Let's begin with the surface our binder covers. It belongs to 5-formyltetrahydrofolate cyclo-ligase from Rhodospirillales, and it is made largely of loops, with pieces of helix and strand among them. Nonpolar side chains lie here alongside charged groups and exposed backbone. The binder is a helical miniprotein of 70 residues.

Here is the target: MKSKRIQENSLACMENFLRTFDAKSLDRVAGYSTIYSELDIMPLLQKLDFAGVSCSLPVVDESSRQLIFRHWKYGDDLTLSKKGVLEPLSVERKSIPNMILTPLVAYDQFGSRLGYGGGYYDRTICHIKQHSTYNPDKFLIIGIAYSMQKVENLPCNDLDQKLDWIVTEEGAKRFEYTNYFKGV

And here is the starting binder: SLEDVVKALGSKSGEYLRFAKRILREYKEKQNKFKAAGDEDLVDLLFDIFKLRLKMGKEKIEKMERERRQ

Folding the sequences together gives this model.
């Protein structure tokens, strides 16, 4: 049973997202299924599905060490992966999202994020950016988190994909990238 | 305690140990703030988040160090 404060923060985060991103303007949005103490975005995905947005959820592809996003609608049956993550059935159509809602362990003021160790989101995003349908003006990587997941600095390298936005219970922030090399 | 988590992880990386020291300091400050405000429910969440931060920070930093050696 989640505490009242945690539920309030999850609701506020969803409201901040919807205030910032008009659901009727969204096209193909990839979410995630919660495993740990991550902020639960399923209520948000339900609202997006109801608004007609094409939603998807990730499935781990071990051979490529990437994620495959498969179509999801509210009420769809899900199957448990070996890691205990609810996934769309393998028969669902693949999706190439233009907005990725990513879970994270921590984020910083520069848009760096610390993930769960596998590099799956970074490799997958890199692959999407190489796809013929990729449009940099219409692609967003959005971190969804509690504000307490903010940290002053995170280690990063050139292969890490930065967040475009972070949305928390405190609001939504668009990141502006600086030349990291010049800022040392 | 989170100090026990860092000890159990056993990293010899100086970069990681500096990272962990910052994270432990931030944890203490936020824990005190939540307790003073009566937000005990958030303290359990805070612990889980910071524990993961320490564990995944180790993996990230040590991976970057290995890649630099190649």
């Amino acid at each position: 049973m989640k505490s009242k404060r945690i539920q309030e923060n999850s609701l506020a985060c969803m409201e901040n997202f919807l205030r910032t991103f008009d659901a009727k303007s969204l096209d193909r949005v990839a979410g995630y299924s919660t495993i740990y103490s991550e902020l639960d975005i399923m209520p948000l995905l339900q609202k997006l599905d109801f608004a007609g947005v094409s939603c998807s959820l990730p499935v781990v592809d071990e051979s490529s060490r990437q994620l495959i996003f498969r179509h999801w609608k509210y009420g769809d049956d899900l199957t448990l992966s070996k890691k205990g993550v609810l996934e769309p059935l393998s028969v669902e159509r693949k999706s190439i999202p233009n907005m990725i809602l990513t879970p994270l362990v921590a984020y910083d003021q520069f848009g760096s994020r610390l993930g769960y160790g596998g590099g799956y989101y970074d490799r997958t995003i890199c692959h999407i950016k190489q796809h013929s349908t990729y449009n940099p003006d219409k692609f967003l990587i959005i971190g969804i988190a509690y504000s307490m997941q903010k940290v002053e600095n995170l280690p990063c390298n050139d292969l890490d994909q930065k967040l475009d936005w972070i949305v928390t219970e405190e609001g939504a922030k668009r990141f502006e990238y600086t030349n990291y090399f010049k800022g040392v | 305690s989170l100090e026990d988590v860092v000890k159990a992880l056993g990293s010899k990386s100086g970069e990681y140990l500096r990272f962990a020291k910052r994270i432990l300091r931030e944890y203490k400050e936020k824990q005190n703030k939540f307790k003073a405000a009566g937000d005990e429910d958030l303290v359990d969440l805070l612990f889980d988040i910071f524990k993961l931060r320490l564990k995944m920070g180790k993996e990230k930093i040590e991976k970057m160090e290995r890649e630099r050696r190649q």

Every structure and binding effect you will meet is computed, and nothing has been measured.

At the start, the binder's helix 3 makes most of the contacts, reaching from the target's S3 and R5, past M148 and L114, to P155. Helix 2 and the loop between the two helices supply the rest. Each round makes one or more swaps in the working design, meaning the best binder so far.

## Round 1: R22Q

R22, on the binder's helix 2, only grazes the target's N153, and we swap it for glutamine. The change is predicted to be beneficial, so it enters the working design.

Q22 has no lasting contact with the target. Elsewhere, the binder's F19 leaves P155, its L42 leaves M148, and its R53 loses a hydrogen bond to the Q149 backbone. These contacts don't explain the gain.

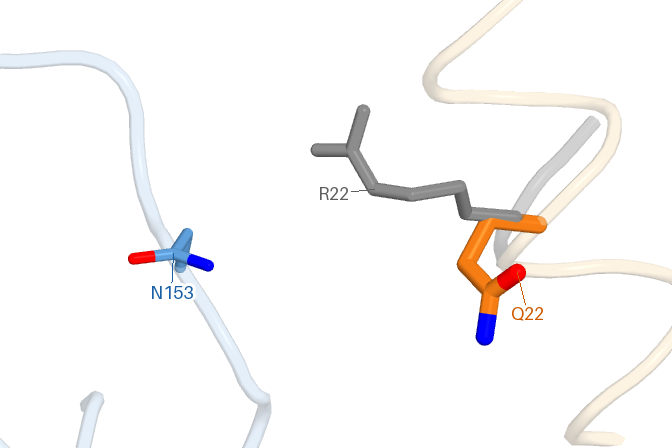
R22Q near target N153, with the old side chain in gray, the new one in orange and the target in blue. Only one of the repeated predictions is pictured each time, with dashes for its possible hydrogen bonds; some don't hold up in repeat predictions, and the text doesn't count them.

## Round 2: R53I+M56L

On helix 3, R53 lies against the target's A106 and V151 and hydrogen-bonds to the M148 backbone, while M56 rests on the target's L114 and Y116. With isoleucine and leucine in their places, the modelled interaction gets much stronger, and we keep both.

I53 now meets A106 and L114, and L56 adds V105 to the contacts methionine had. On helix 2, F19 settles against the target's L154 and P155, and Q22 hydrogen-bonds to the N153 backbone. The binder's D48 loses its hydrogen bond to S37, and its L52 eases off V105. Branched nonpolar side chains probably suit this greasy patch better than a charged arginine and a flexible methionine, though we can't divide the credit between them.

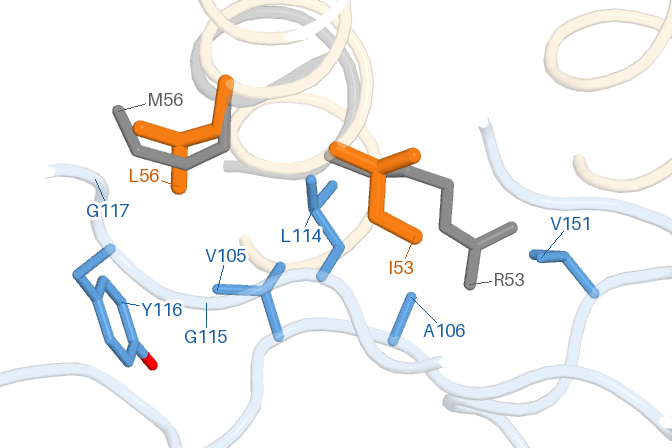
R53I+M56L among target residues including V105, A106, L114, Y116 and V151.

## Round 3: L56K

Now lysine replaces the binder's L56, which touches V105, L114 and Y116 on the target. This is predicted to be neutral, and leucine stays.

K56 gives up V105, keeps L114 and Y116, and hydrogen-bonds to the Y116 backbone. Its long carbon chain can apparently do much of leucine's job.

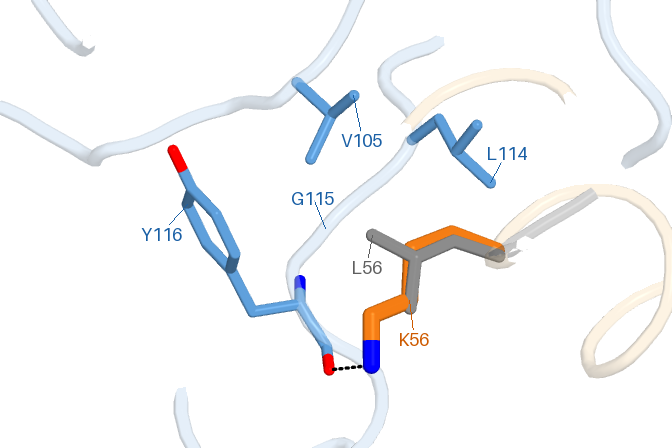
L56K beside target V105, L114, G115 and Y116.

## Round 4: L42F+L56I

Early in helix 3, L42 leans on the target's R5 and M148. Further along, L56 covers V105, L114 and Y116. Swapping them for phenylalanine and isoleucine leaves the modelled interaction about the same, so neither is kept.

F42 extends its reach to I6 and N9, while I56 loses V105. The effects could cancel, or both could simply be small.

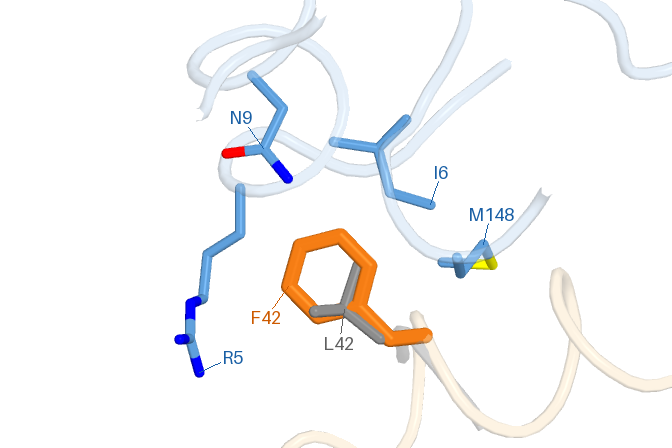
L42F with target R5, I6, N9 and M148.

## Round 5: L52W+I53W

Here tryptophans replace two neighbours on helix 3. L52 just brushes the target's Y36, V105 and Y116, and I53 sits against A106 and L114. The pair is predicted to impair binding, and we set it aside.

W52 makes fuller contact with Y36, V105 and Y116. W53 touches V105, A106, Q149 and V151 and hydrogen-bonds to the V105 backbone, but it misses L114, and the binder's F50 comes away from V151. Perhaps so much bulk disturbs the surrounding fit, although either swap could be responsible. Notice that extra contacts need not make a better design.

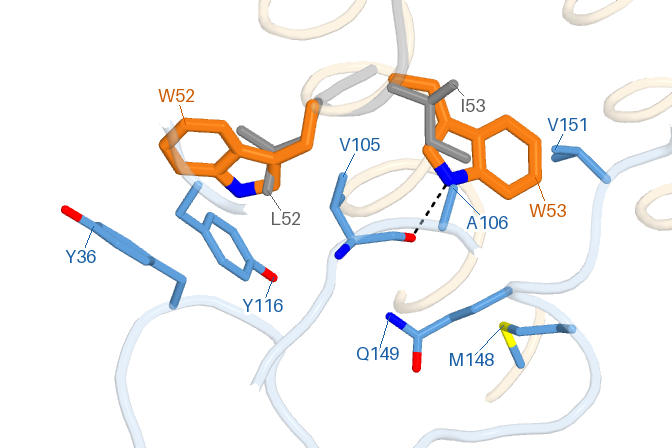
L52W+I53W among target residues including Y36, V105, A106, Y116, Q149 and V151.

## Round 6: D48L

D48, on helix 3, has only a glancing contact with the target's S37. What happens with leucine there? Predicted binding hardly moves, and the working design keeps aspartate.

L48 also just skims S37, so the position is probably too loosely engaged for its chemistry to matter much.

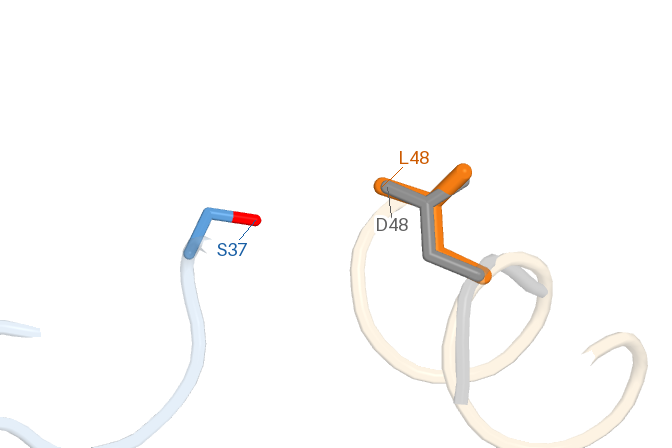
D48L next to target S37.

## Round 7: D41Y+I61V

These swaps lie far apart on helix 3. D41 touches and hydrogen-bonds to the target's S3, and I61 rests on P155. Together, tyrosine and valine are predicted to be neutral, and we take neither.

Y41 trades the hydrogen bond for contact with I6 while staying against S3, and the binder's L45 loses I6. V61 still reaches P155. This looks like a reshuffling of contacts with little net effect.

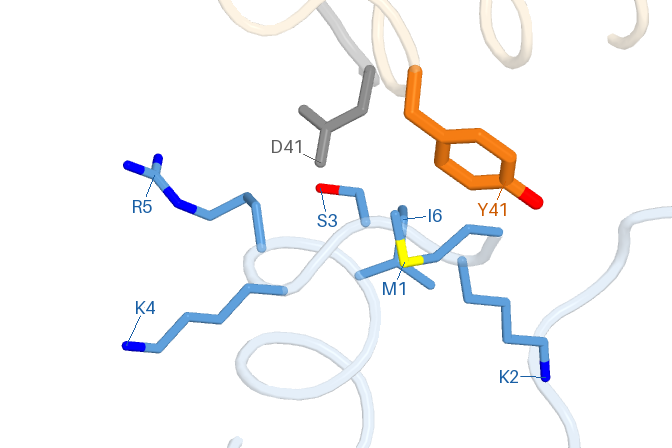
D41Y alongside the target's M1 through I6.

## Round 8: L42K

We return to the binder's L42, against the target's R5 and M148, and try lysine. The modelled interaction is essentially unchanged, so L42 remains.

K42 holds on to M148 but no longer touches R5. Like charges may keep those side chains apart, and the R5 contact seems dispensable at this position.

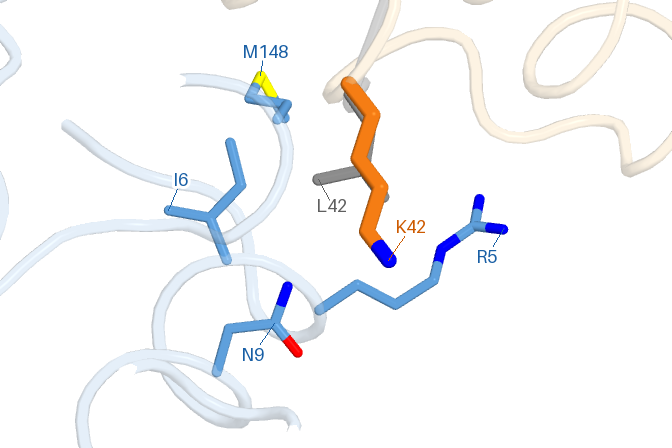
L42K near target R5, I6, N9 and M148.

## Round 9: F50V

F50, on helix 3, lies against the target's V151. Shrinking it to valine is predicted neither to boost nor to diminish binding, and we stay with phenylalanine.

V50 finds no consistent partner, while the binder's K30 gains a hydrogen bond to the M148 backbone. Either that compensates, or the ring contributes little to begin with.

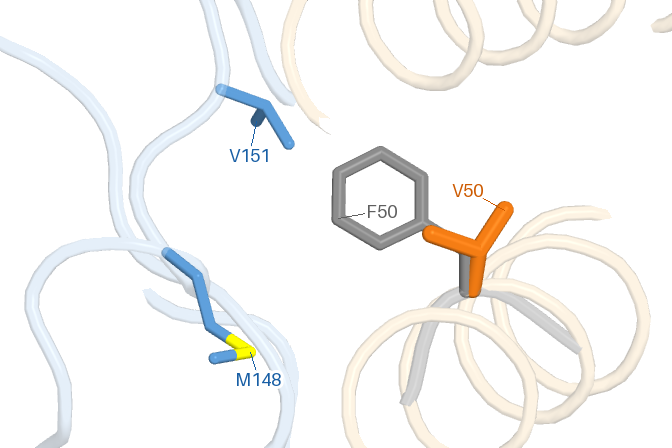
F50V with target M148 and V151.

## Round 10: L42R

This time arginine takes the place of the binder's L42 beside the target's R5 and M148. The swap is predicted to be neutral and is not carried forward.

Like lysine, R42 retains only M148. Every residue tried here reaches that methionine, which suggests that enough hydrocarbon to cover it will do.

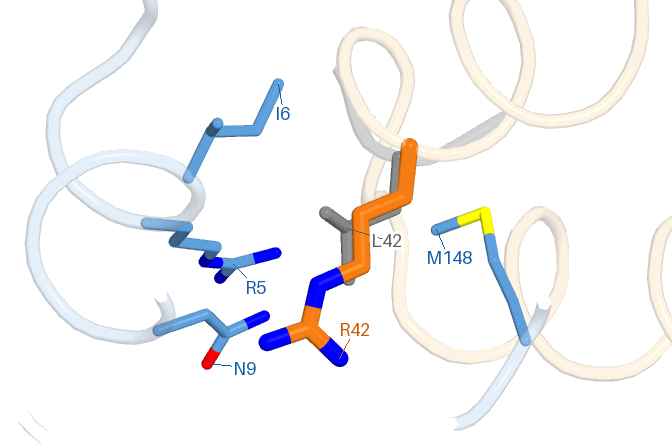
L42R beside target R5, I6, N9 and M148.

## Round 11: D41I+L56Y

Isoleucine replaces the binder's D41, hydrogen-bonded to the target's S3, and tyrosine replaces L56, on V105, L114 and Y116. We see no real change in predicted binding, and the working design stands.

I41 touches S3 and I6 without the hydrogen bond. Y56 loses V105 but keeps L114 and Y116. All the residues tried at 56 share those partners, which may explain why this swap is tolerated.

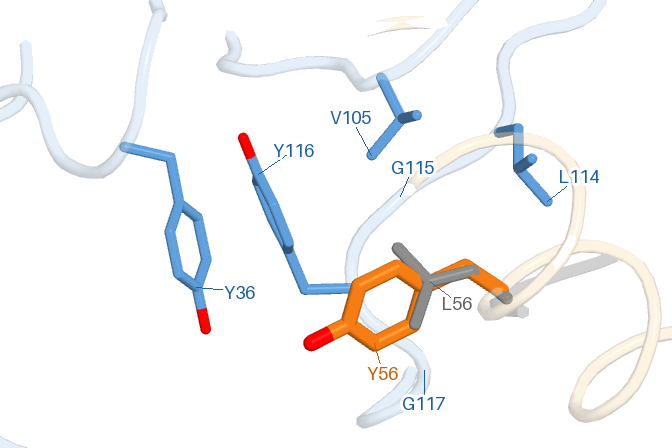
L56Y among target residues including Y36, V105, L114 and Y116.

## Round 12: E26W+L52M

E26, on helix 2, touches the target's V151 and E152 and hydrogen-bonds to the E152 backbone, bringing negative charges close together. L52, on helix 3, lightly brushes Y36, V105 and Y116. Swapping in tryptophan and methionine is predicted to be deleterious, so both are dropped.

W26 keeps V151 and hydrogen-bonds instead to the backbone of M148 and K150, while M52 settles on V105 and Y116. The binder's Q22 gains contact with E152, including a backbone hydrogen bond, and its E29 is no longer near that charge. However, its K30 loses a hydrogen bond to the K150 backbone, and its F50 loses V151. The rearrangement may cost more than the relief of repulsion returns, but we can't blame either swap alone.

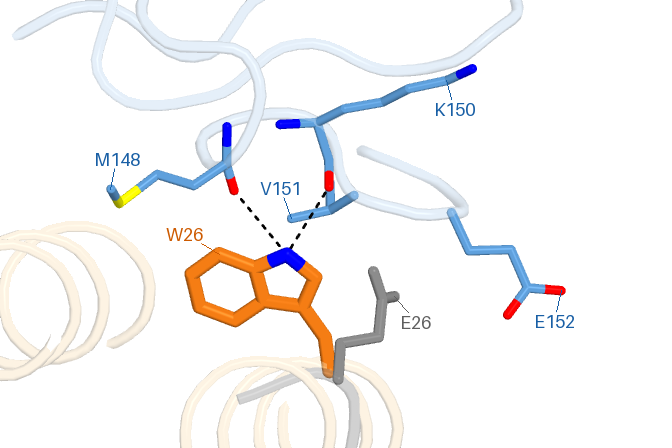
E26W with target M148, K150, V151 and E152.

## Round 13: D41E+L45I

On helix 3, D41 hydrogen-bonds to the target's S3, and L45 nestles among I6, Y146 and M148. With glutamate and isoleucine there, the modelled interaction holds level, and we adopt neither.

E41 touches S3 without the hydrogen bond, and I45 keeps I6 and M148 but loses Y146. Neither lost contact appears essential.

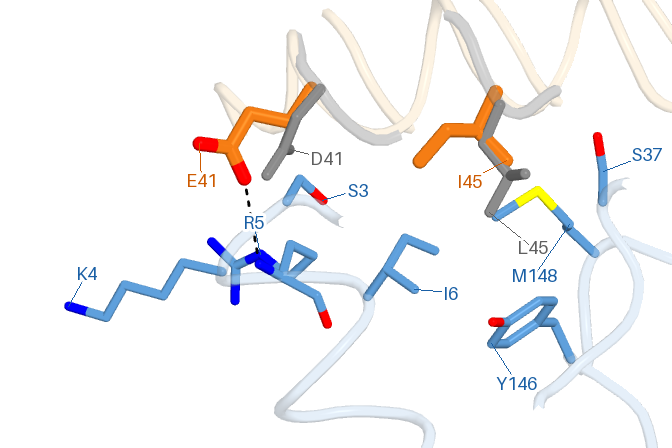
D41E+L45I near target residues including S3, I6, Y146 and M148.

## Round 14: D41N

Asparagine removes the charge from the binder's D41, the hydrogen-bond partner of the target's S3, while preserving its size. The predicted effect is neutral, so aspartate stays.

N41 remains against S3 but loses the bond, and the binder's L52 gains firmer contact with V105. As with the other swaps at 41, neither the charge nor the bond seems to count for much.

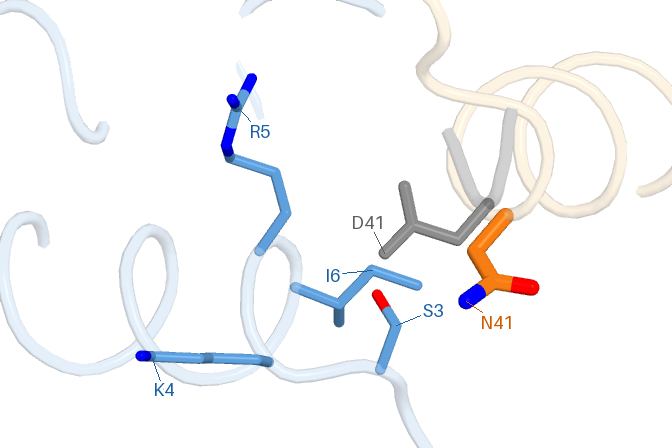
D41N beside target S3, K4, R5 and I6.

## Round 15: G57A+M64R

On helix 3, G57 scarcely reaches the target's L114, and M64 lies over P155 and C156. Alanine and arginine leave predicted binding about where it is, and neither is kept.

A57 only skims L114 and P155. R64 replaces methionine's packing with hydrogen bonds to N157 and the C156 backbone. Similarly, the binder's K60 exchanges its packing against L114 and P155 for a hydrogen bond to the P155 backbone, while its L52 closes in on V105 and Y116. The gains and losses plausibly balance.

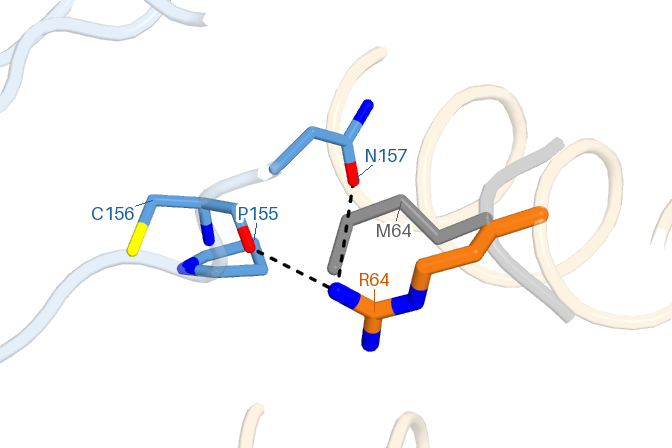
M64R with target P155, C156 and N157.

## What this target wants

The best design overall comes from round 2. It carries R22Q+R53I+M56L and is predicted to bind far better than the starting binder, with a confidently modelled interface.

Here is its sequence: SLEDVVKALGSKSGEYLRFAKQILREYKEKQNKFKAAGDEDLVDLLFDIFKLILKLGKEKIEKMERERRQ

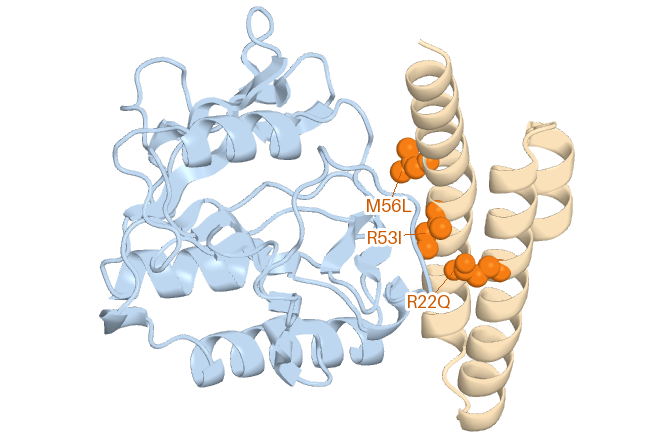
The whole final complex, with the target in pale blue, the binder in pale orange and the side chains of R22Q+R53I+M56L as orange spheres.

The predictions favor medium-sized nonpolar side chains over the target's V105, A106, L114 and Y116, supplied jointly by the binder's I53 and L56. Position 56 also accepts other residues that reach L114 and Y116. To one side, the binder's F34, L42, L45, L46 and I49 surround the target's M148. To the other, its F19, K60, I61 and M64 cover P155. Salt bridges join binder D39, R25 and K60 to target R5, E152 and D160, respectively, although no swap tests their worth.

At binder position 22, the predictions prefer glutamine to arginine, while positions 41, 42, 48 and 50 tolerate the alternatives tried without gaining from them. The combinations to avoid are L52W+I53W and E26W+L52M, each of which replaces L52 and puts a tryptophan against the target's V151. Which feature does the harm is unresolved, so the predictions favor keeping L52 and a compact nonpolar face, without added bulk at 26 or 53.